The target was FAM136A, a protein from the frog Xenopus laevis. Its site for the nanobody binder was a helical surface where hydrophobic side chains lay among glutamines and acidic residues.

Target sequence: MAEEHQNRLQNAVDSMVKSLERDNIRKMQGKMFRCSAQCCEDNGASMQQVHHCIERCHTPLAQAQSLVTTELERFQNRLSRCTMNCSDQAKDAFDSGSKEAQVKAQLEGCVIKCAEEHMNLIPSMTKKLKDALAQADK

Starting nanobody sequence: QVQLVESGGGLVQPGGSLRLSCAASGFSLGFYRMTWVRQAPGKGPEWIAVILGDGITYRTDSTKGRFTISRDNAKNTLYLQMTSLKPEDTALYYCAKLKLLGDEIDYRGPGTQVTVSS

Computed backbone of the complex, before any changes:
């Protein structure tokens, strides 16, 4: 049913996020900590110089996290618009006199199609994010 | 395995402040929508605040701006800053991870008790 398709889509996106963390974000986090530790090794640096050094070390990870969260919010908003359109079509059918069972079946089929279409986007979205994270890590 | 553990609750006088913490493990908190919910004895759950993956926050009007949700992605921790506490704020407060798609709760913590009493 529609809930099962949406759950499968949810699980696929969760798996993608786990992969991005394991393969990309975690590596960048390690770099950030090593960079920060090096900032503290210059005994001649002022407190302000050390602070700015550490701040620069954190920027790449922050940018990488922003790339991922922006794309995830965009994906969710796109899916929401798709399912809202399904709801609008079902309401129009009901207002036009279609039977409740027929309207329910139409709504479920429409929502399933939304989930399937968005499921098909995950491979390209994963590649896009991995490529962007790899570039940000340079 | 996803785990959420709240802390920072306790007994506080009216007008007081508390900062609740929610330590997350098994997932990167900053990628998910996170929320605080409270449940008073004999009442249904009441949504308090949500923080989105991009950092935008929303909160319930019922607390009149006294509660602020925030997070620290480096510590993988969610916070609820509570001020000007009132006896009606007495409840079990828990954090929750929302599903990436939609606004349903995926996982929640066991909660931390907040008691506001003279």
């Amino acid at each position: 049913m529609a809930e099962e398709h949406q759950n499968r889509l949810q699980n696929a996106v969760d798996s993608m996020v786990k992969s991005l963390e394991r393969d990309n974000i975690r590596k960048m986090q390690g770099k950030m900590f090593r960079c920060s530790a090096q900032c503290c090794e210059d005994n001649g640096a002022s407190m302000q110089q050390v602070h700015h050094c550490i701040e620069r070390c954190h920027t790449p990870l922050a940018q990488a996290q922003s790339l991922v969260t922006t794309e995830l919010e965009r994906f969710q908003n796109r899916l929401s618009r798709c399912t809202m359109n399904c709801s609008d079509q079902a309401k129009d059918a009901f207002d036009s006199g279609s039977k409740e069972a027929q309207v329910k079946a139409q709504l479920e089929g429409c929502v399933i199609k939304c989930a399937e279409e968005h499921m098909n986007l995950i491979p390209s979205m994963t590649k896009k994010l991995k490529d962007a994270l790899a570039q940000a890590d340079k | 395995q996803v785990q959420l553990v709240e802390s920072g609750g306790g007994l506080v006088q009216p007008g007081g402040s508390l900062r609740l913490s929610c330590a997350a493990s098994g997932f990167s908190l900053g990628f998910y929508r996170m929320t605080w919910v409270r449940q008073a004895p004999g009442k249904g759950p009441e949504w308090i605040a949500v923080i989105l993956g991009d950092g935008i926050t929303y909160r319930t009007d019922s607390t009149k701006g006294r509660f602020t949700i925030s997070r620290d992605n480096a510590k993988n921790t969610l916070y609820l800053q509570m001020t000007s506490l009132k006896p009606e704020d007495t409840a079990l407060y828990y954090c929750a991870k929302l599903k990436l798609l939609g606004d349903e709760i995926d996982y929640r913590g066991p909660g931390t008790q907040v008691t506001v009493s003279s």

Residues were numbered sequentially along each chain, without an antibody numbering scheme. All structures and changes in binding were computed, and none was measured at the bench.

In the binder's first loop, CDR1, Phe31 initially rested on target Val17, Ile25, Gln65, Val68 and Thr69, while Tyr32 hydrogen-bonded to target Asp14 and Arg33 formed a salt bridge with target Glu73. The CDR2 backbone also reached Glu73, and CDR3 lay against target Gln10, Gln76 and their neighbours.

Round 1 changed binder tyrosine 32 to valine, and computed binding went down sharply. Valine could not supply the hydrogen bond that tyrosine had made to target Asp14. That loss was a plausible cause, although the variant could not be placed reliably on the target. The starting design remained the current lead.

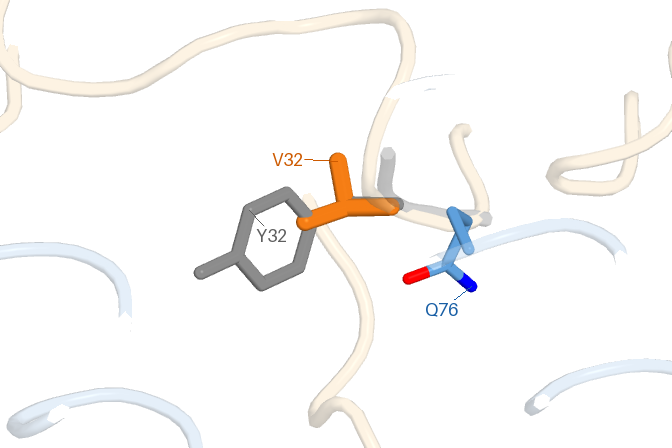
Tyrosine 32 to valine, with the old binder laid onto the new pose, the old side chain gray, the new one orange and target Gln76 blue. Each close-up shows one of several predicted models, with close polar atoms joined by dashes; the text goes by what most predictions agree on, which may be fewer bonds.

In round 2, binder leucine 101 to threonine sent computed binding far up. Threonine gave up leucine's packing on target Phe75 and Gln76, kept that on Leu9, Gln10 and Leu79, and added a hydrogen bond to Gln10. A small side chain bearing both a methyl and a hydroxyl probably suited this partly polar patch. The variant became the current lead.

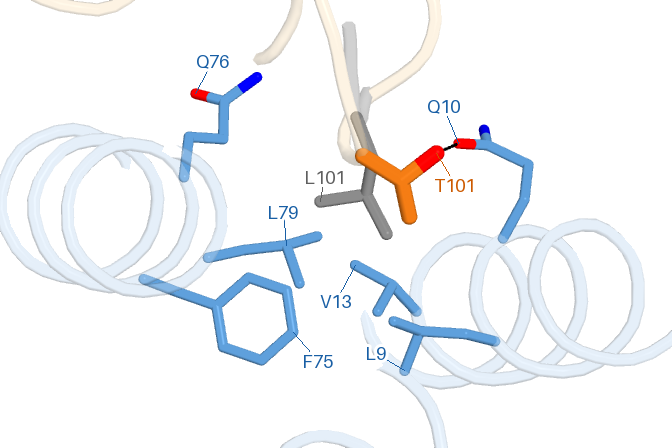
Leucine 101 to threonine beside target Leu9, Gln10 and Leu79.

Round 3 combined binder arginine 33 to serine, leucine 100 to histidine and threonine 101 to isoleucine, and computed binding fell steeply. The old residues had engaged target Glu73, Val13 and Gln10, among others. With no dependable pose for the variant, the loss could not be traced to one replacement, and all were discarded.

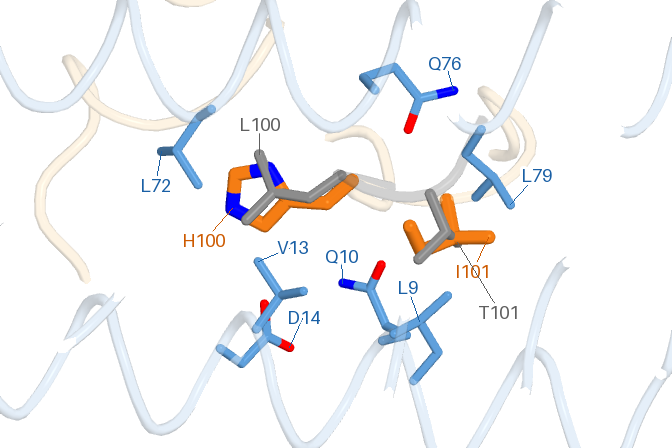
Threonine 101 to isoleucine and leucine 100 to histidine, with target Gln10, Val13 and Gln76.

Binder serine 28 to asparagine, lysine 99 to asparagine and leucine 100 to glutamine, in round 4, also drove computed binding far down. Lys99 had leaned on target Gln10 and Leu100 on target Val13, but the new contacts were uncertain. Like the previous set, this rejected one made position 100 polar, hinting at a need for hydrophobic packing there.

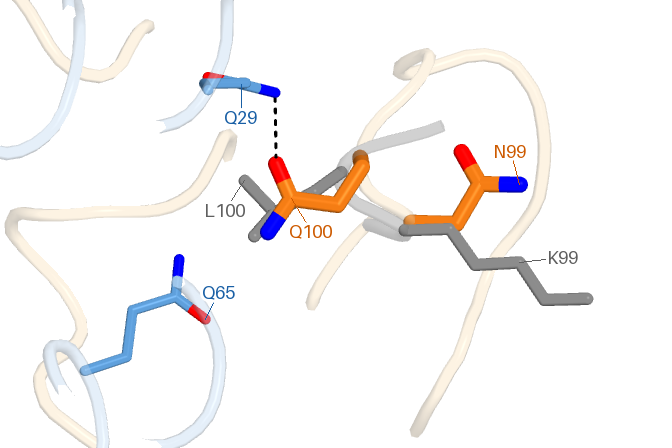
Leucine 100 to glutamine and lysine 99 to asparagine, with target Gln29 and Gln65 and the old binder overlaid on the new pose.

Round 5 brought binder serine 28 to threonine, arginine 33 to serine and aspartate 54 to arginine, and computed binding went up slightly. Asp54 had held a negative charge near target Glu73, whereas Arg54 formed a salt bridge with it, replacing the one lost from position 33. Residue 28 still only grazed target Glu21. Relief of repulsion may have outweighed the loss of backbone hydrogen bonds elsewhere, though no replacement was tested alone. All three entered the current lead.

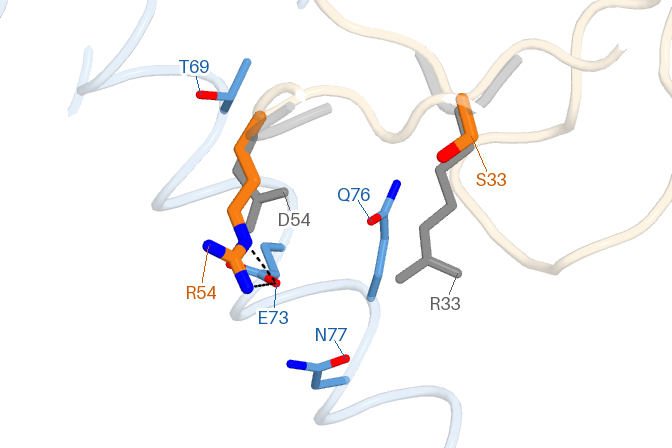
Aspartate 54 to arginine and arginine 33 to serine near target Thr69, Glu73 and Gln76.

With binder phenylalanine 31 to tyrosine, arginine 54 to serine and aspartate 106 to histidine in round 6, computed binding dropped heavily. Tyr31 lost target Ile25 while gaining Thr69 and Leu72, Ser54 lacked the salt bridge to target Glu73, and His106 merely packed against target Gln10 where aspartate had hydrogen-bonded. A hydroxyl in a hydrophobic patch or the lost polar contacts could have been responsible. None was kept.

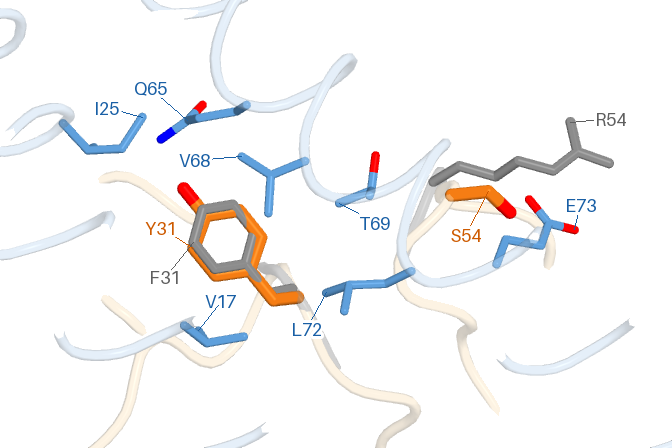
Phenylalanine 31 to tyrosine and arginine 54 to serine, with target Val17, Ile25, Val68 and Glu73.

Round 7 tested binder leucine 100 to isoleucine, which left computed binding about level. The residue kept target Val13, exchanged Leu72 for Phe75 and Gln76, and moved its backbone hydrogen bond from Gln76 to Gln10. Either hydrophobic isomer seemed to fit, and the current lead retained leucine.

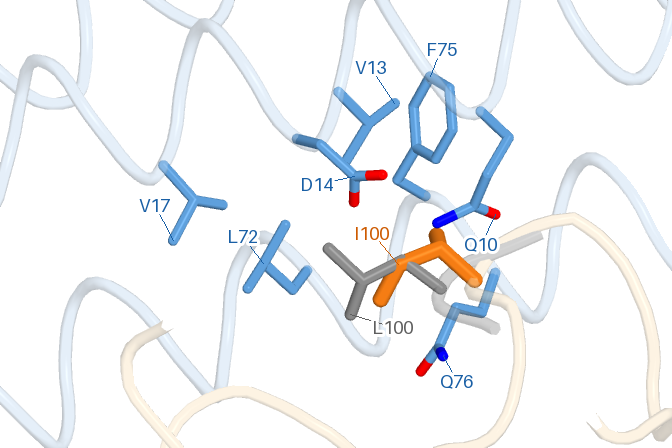
Leucine 100 to isoleucine among target Val13, Leu72 and Phe75.

In round 8, binder threonine 28 to serine, serine 33 to arginine and leucine 100 to isoleucine made little difference to computed binding. Arg33 hydrogen-bonded to target Gln76 without recovering its salt bridge, Ile100 again reached target Phe75, and Ser28 stayed peripheral. Restoring arginine apparently offered little in this setting, and the current lead stood.

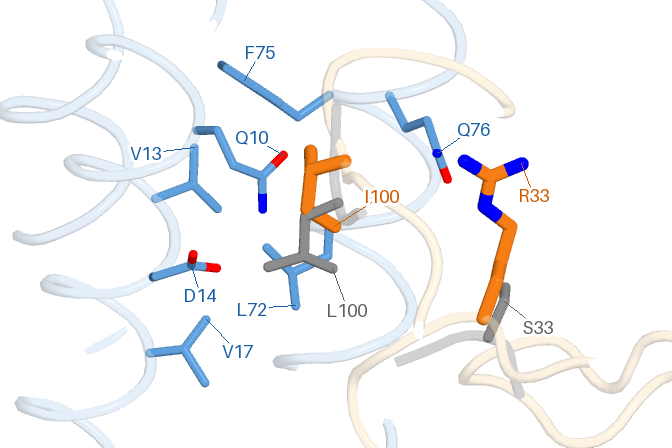
Leucine 100 to isoleucine and serine 33 to arginine, with target Val13, Phe75 and Gln76.

Binder glycine 30 to isoleucine followed in round 9, and computed binding held steady. A backbone hydrogen bond to target Gln65 gave way to packing on the same residue, while binder Phe31 lost touch with target Ile25. Gains and losses seemed to cancel, and glycine stayed.

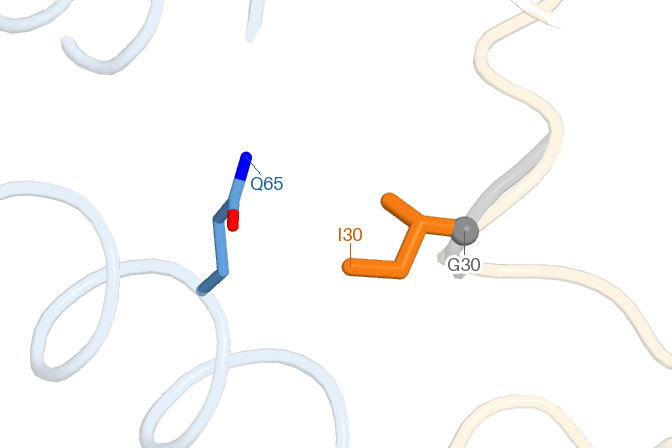
Glycine 30 to isoleucine beside target Gln65.

Round 10, binder arginine 54 to asparagine, left computed binding essentially unchanged. A hydrogen bond replaced the salt bridge to target Glu73, and binder framework residue Asn73 gained one to target Gln65. A positive charge at position 54 thus appeared dispensable, although the current lead kept arginine.

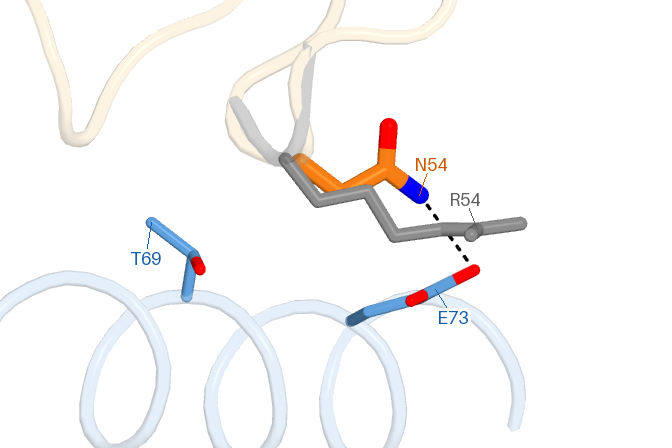
Arginine 54 to asparagine near target Thr69 and Glu73.

When round 11 returned binder threonine 101 to leucine, computed binding went down. Leucine added packing on target Phe75, but neighbouring binder Leu100 lost its contact with target Leu72 and its backbone hydrogen bond to Gln76. The bulkier residue may have unsettled the loop, in agreement with round 2. Threonine was retained.

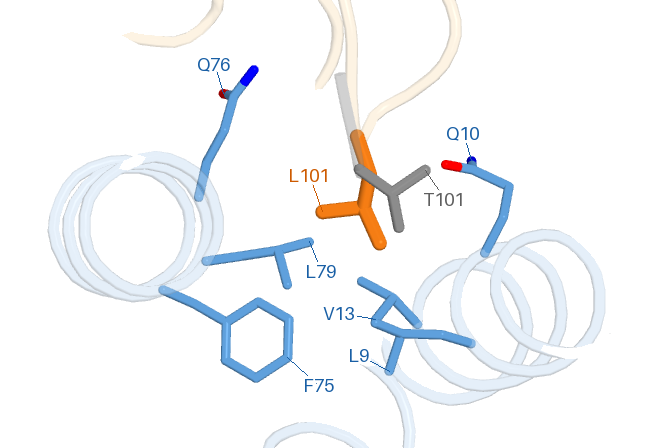
Threonine 101 to leucine among target Leu9, Gln10, Phe75 and Leu79.

Round 12 joined binder glycine 30 to isoleucine, glycine 55 to arginine and leucine 100 to isoleucine, and computed binding went up. The pose shifted, and Arg55, where glycine had made no lasting contact, took over the salt bridge to target Glu73 from binder Arg54. Ile30 lay against target Gln65 and Thr69, Ile100 against target Gln10, Val13 and Phe75, and binder Tyr32 and Leu52 gained packing. Each isoleucine had been neutral alone, so the gain presumably came from Arg55 or from the combination. This became the current lead.

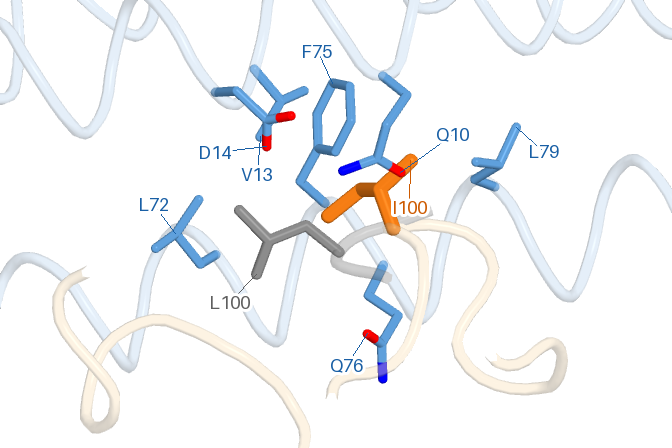
Leucine 100 to isoleucine, with target Gln10, Val13 and Phe75.

In round 13, binder tyrosine 32 to arginine, leucine 52 to arginine and threonine 57 to tyrosine lowered computed binding greatly. Arg32 formed a salt bridge with target Asp14 but lost the ring's packing on Asp14 and Val17. Arg52 only brushed target Glu73 and Gln76, and Tyr57 found no stable partner. The new charge pair apparently could not offset the lost packing, and the set was dropped.

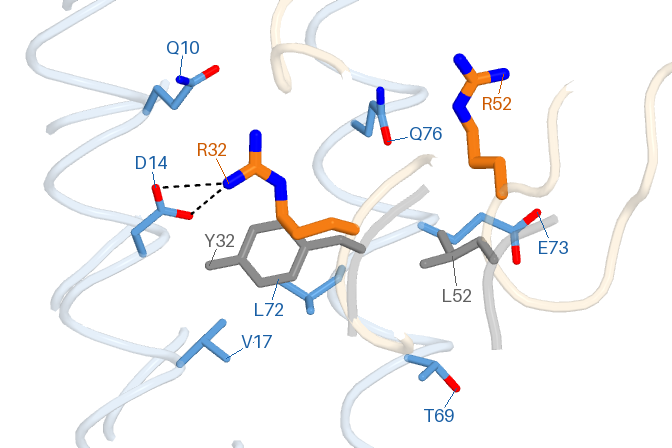
Tyrosine 32 to arginine and leucine 52 to arginine, with target Asp14, Val17 and Glu73.

Round 14 changed binder tyrosine 32 to aspartate, leucine 52 to histidine and arginine 54 to tryptophan, and computed binding plunged. No trustworthy pose emerged. Asp32 might have repelled target Asp14, tyrosine's former partner, but binder Leu52, which had rested on target Glu73, was replaced too. The current lead was unchanged.

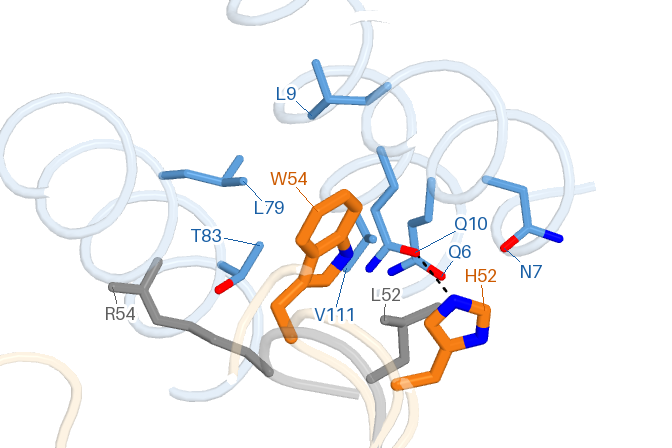
Arginine 54 to tryptophan and leucine 52 to histidine, with target Gln6, Gln10 and Leu79 and the old binder overlaid on the new pose.

After binder leucine 52 to tyrosine, arginine 55 to glutamine and glycine 102 to lysine in round 15, computed binding stayed about the same. Tyr52 packed on target Thr69 and Glu73 and hydrogen-bonded to their backbone, Gln55 replaced the Glu73 salt bridge with a hydrogen bond, and Lys102 reached target Gln6. Binder Ile100 meanwhile lost packing on target Gln10 and Phe75, perhaps balancing the gains. These replacements were not carried forward.

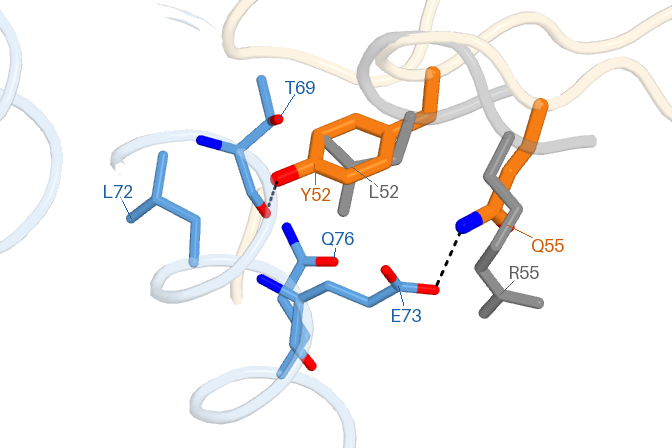
Leucine 52 to tyrosine and arginine 55 to glutamine near target Thr69 and Glu73.

Round 16, binder isoleucine 30 to serine, brought computed binding down. Isoleucine had covered target Gln65 and Thr69, whereas serine scarcely reached Thr69, and binder Phe31 lost target Ile25 and Thr69. Since glycine had matched isoleucine in round 9, bulk may have mattered only in the shifted pose, or serine's polarity may have been unwelcome. Isoleucine stayed.

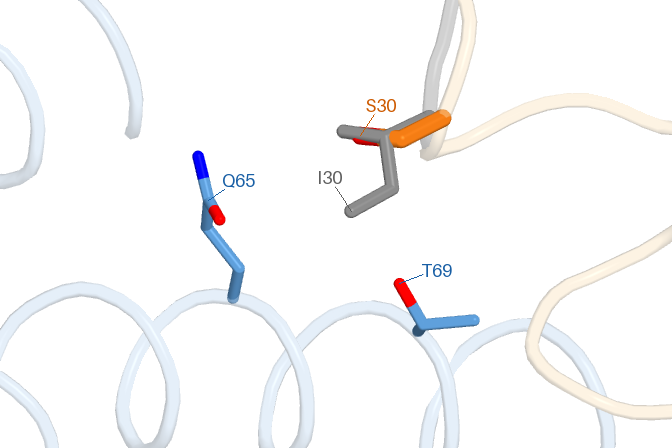
Isoleucine 30 to serine beside target Gln65 and Thr69.

The best design was that of round 12, with a confidently predicted interface and computed binding far above the start. It carried the replacements Thr28, Ile30, Ser33, Arg54, Arg55, Ile100 and Thr101.

Final nanobody sequence: QVQLVESGGGLVQPGGSLRLSCAASGFTLIFYSMTWVRQAPGKGPEWIAVILGRRITYRTDSTKGRFTISRDNAKNTLYLQMTSLKPEDTALYYCAKLKITGDEIDYRGPGTQVTVSS

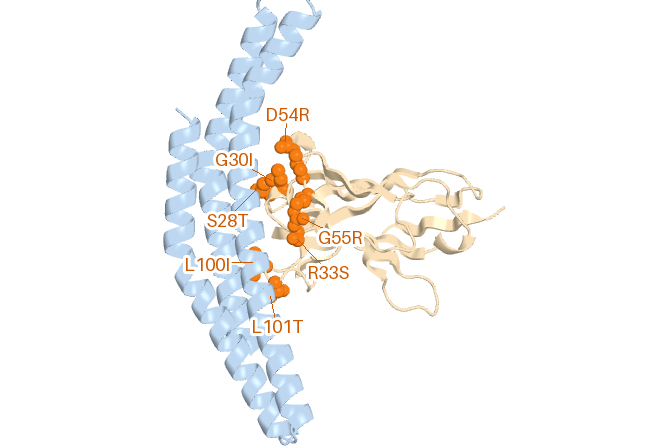
The final complex, with the target pale blue, the binder pale orange and side chains that differ from the start as orange spheres.

Overall, the predictions favored a binder with Ile30 and Phe31 over the target patch around Val17, Gln65 and Thr69, and with Tyr32 offering both a ring and a hydrogen bond to target Asp14. In CDR3 they favored leucine or isoleucine at position 100, against target Val13, and threonine over leucine at 101, the best-supported preference. Target Glu73 was suited by an arginine or a neutral hydrogen-bond donor at binder position 54 or 55. The predictions argued against giving up Tyr32 or placing serine at 30. Less certainly, because the evidence came from combined replacements, they also disfavored a polar residue at 100, a hydroxyl on the ring at 31 and acidic side chains facing target Asp14 or Glu73.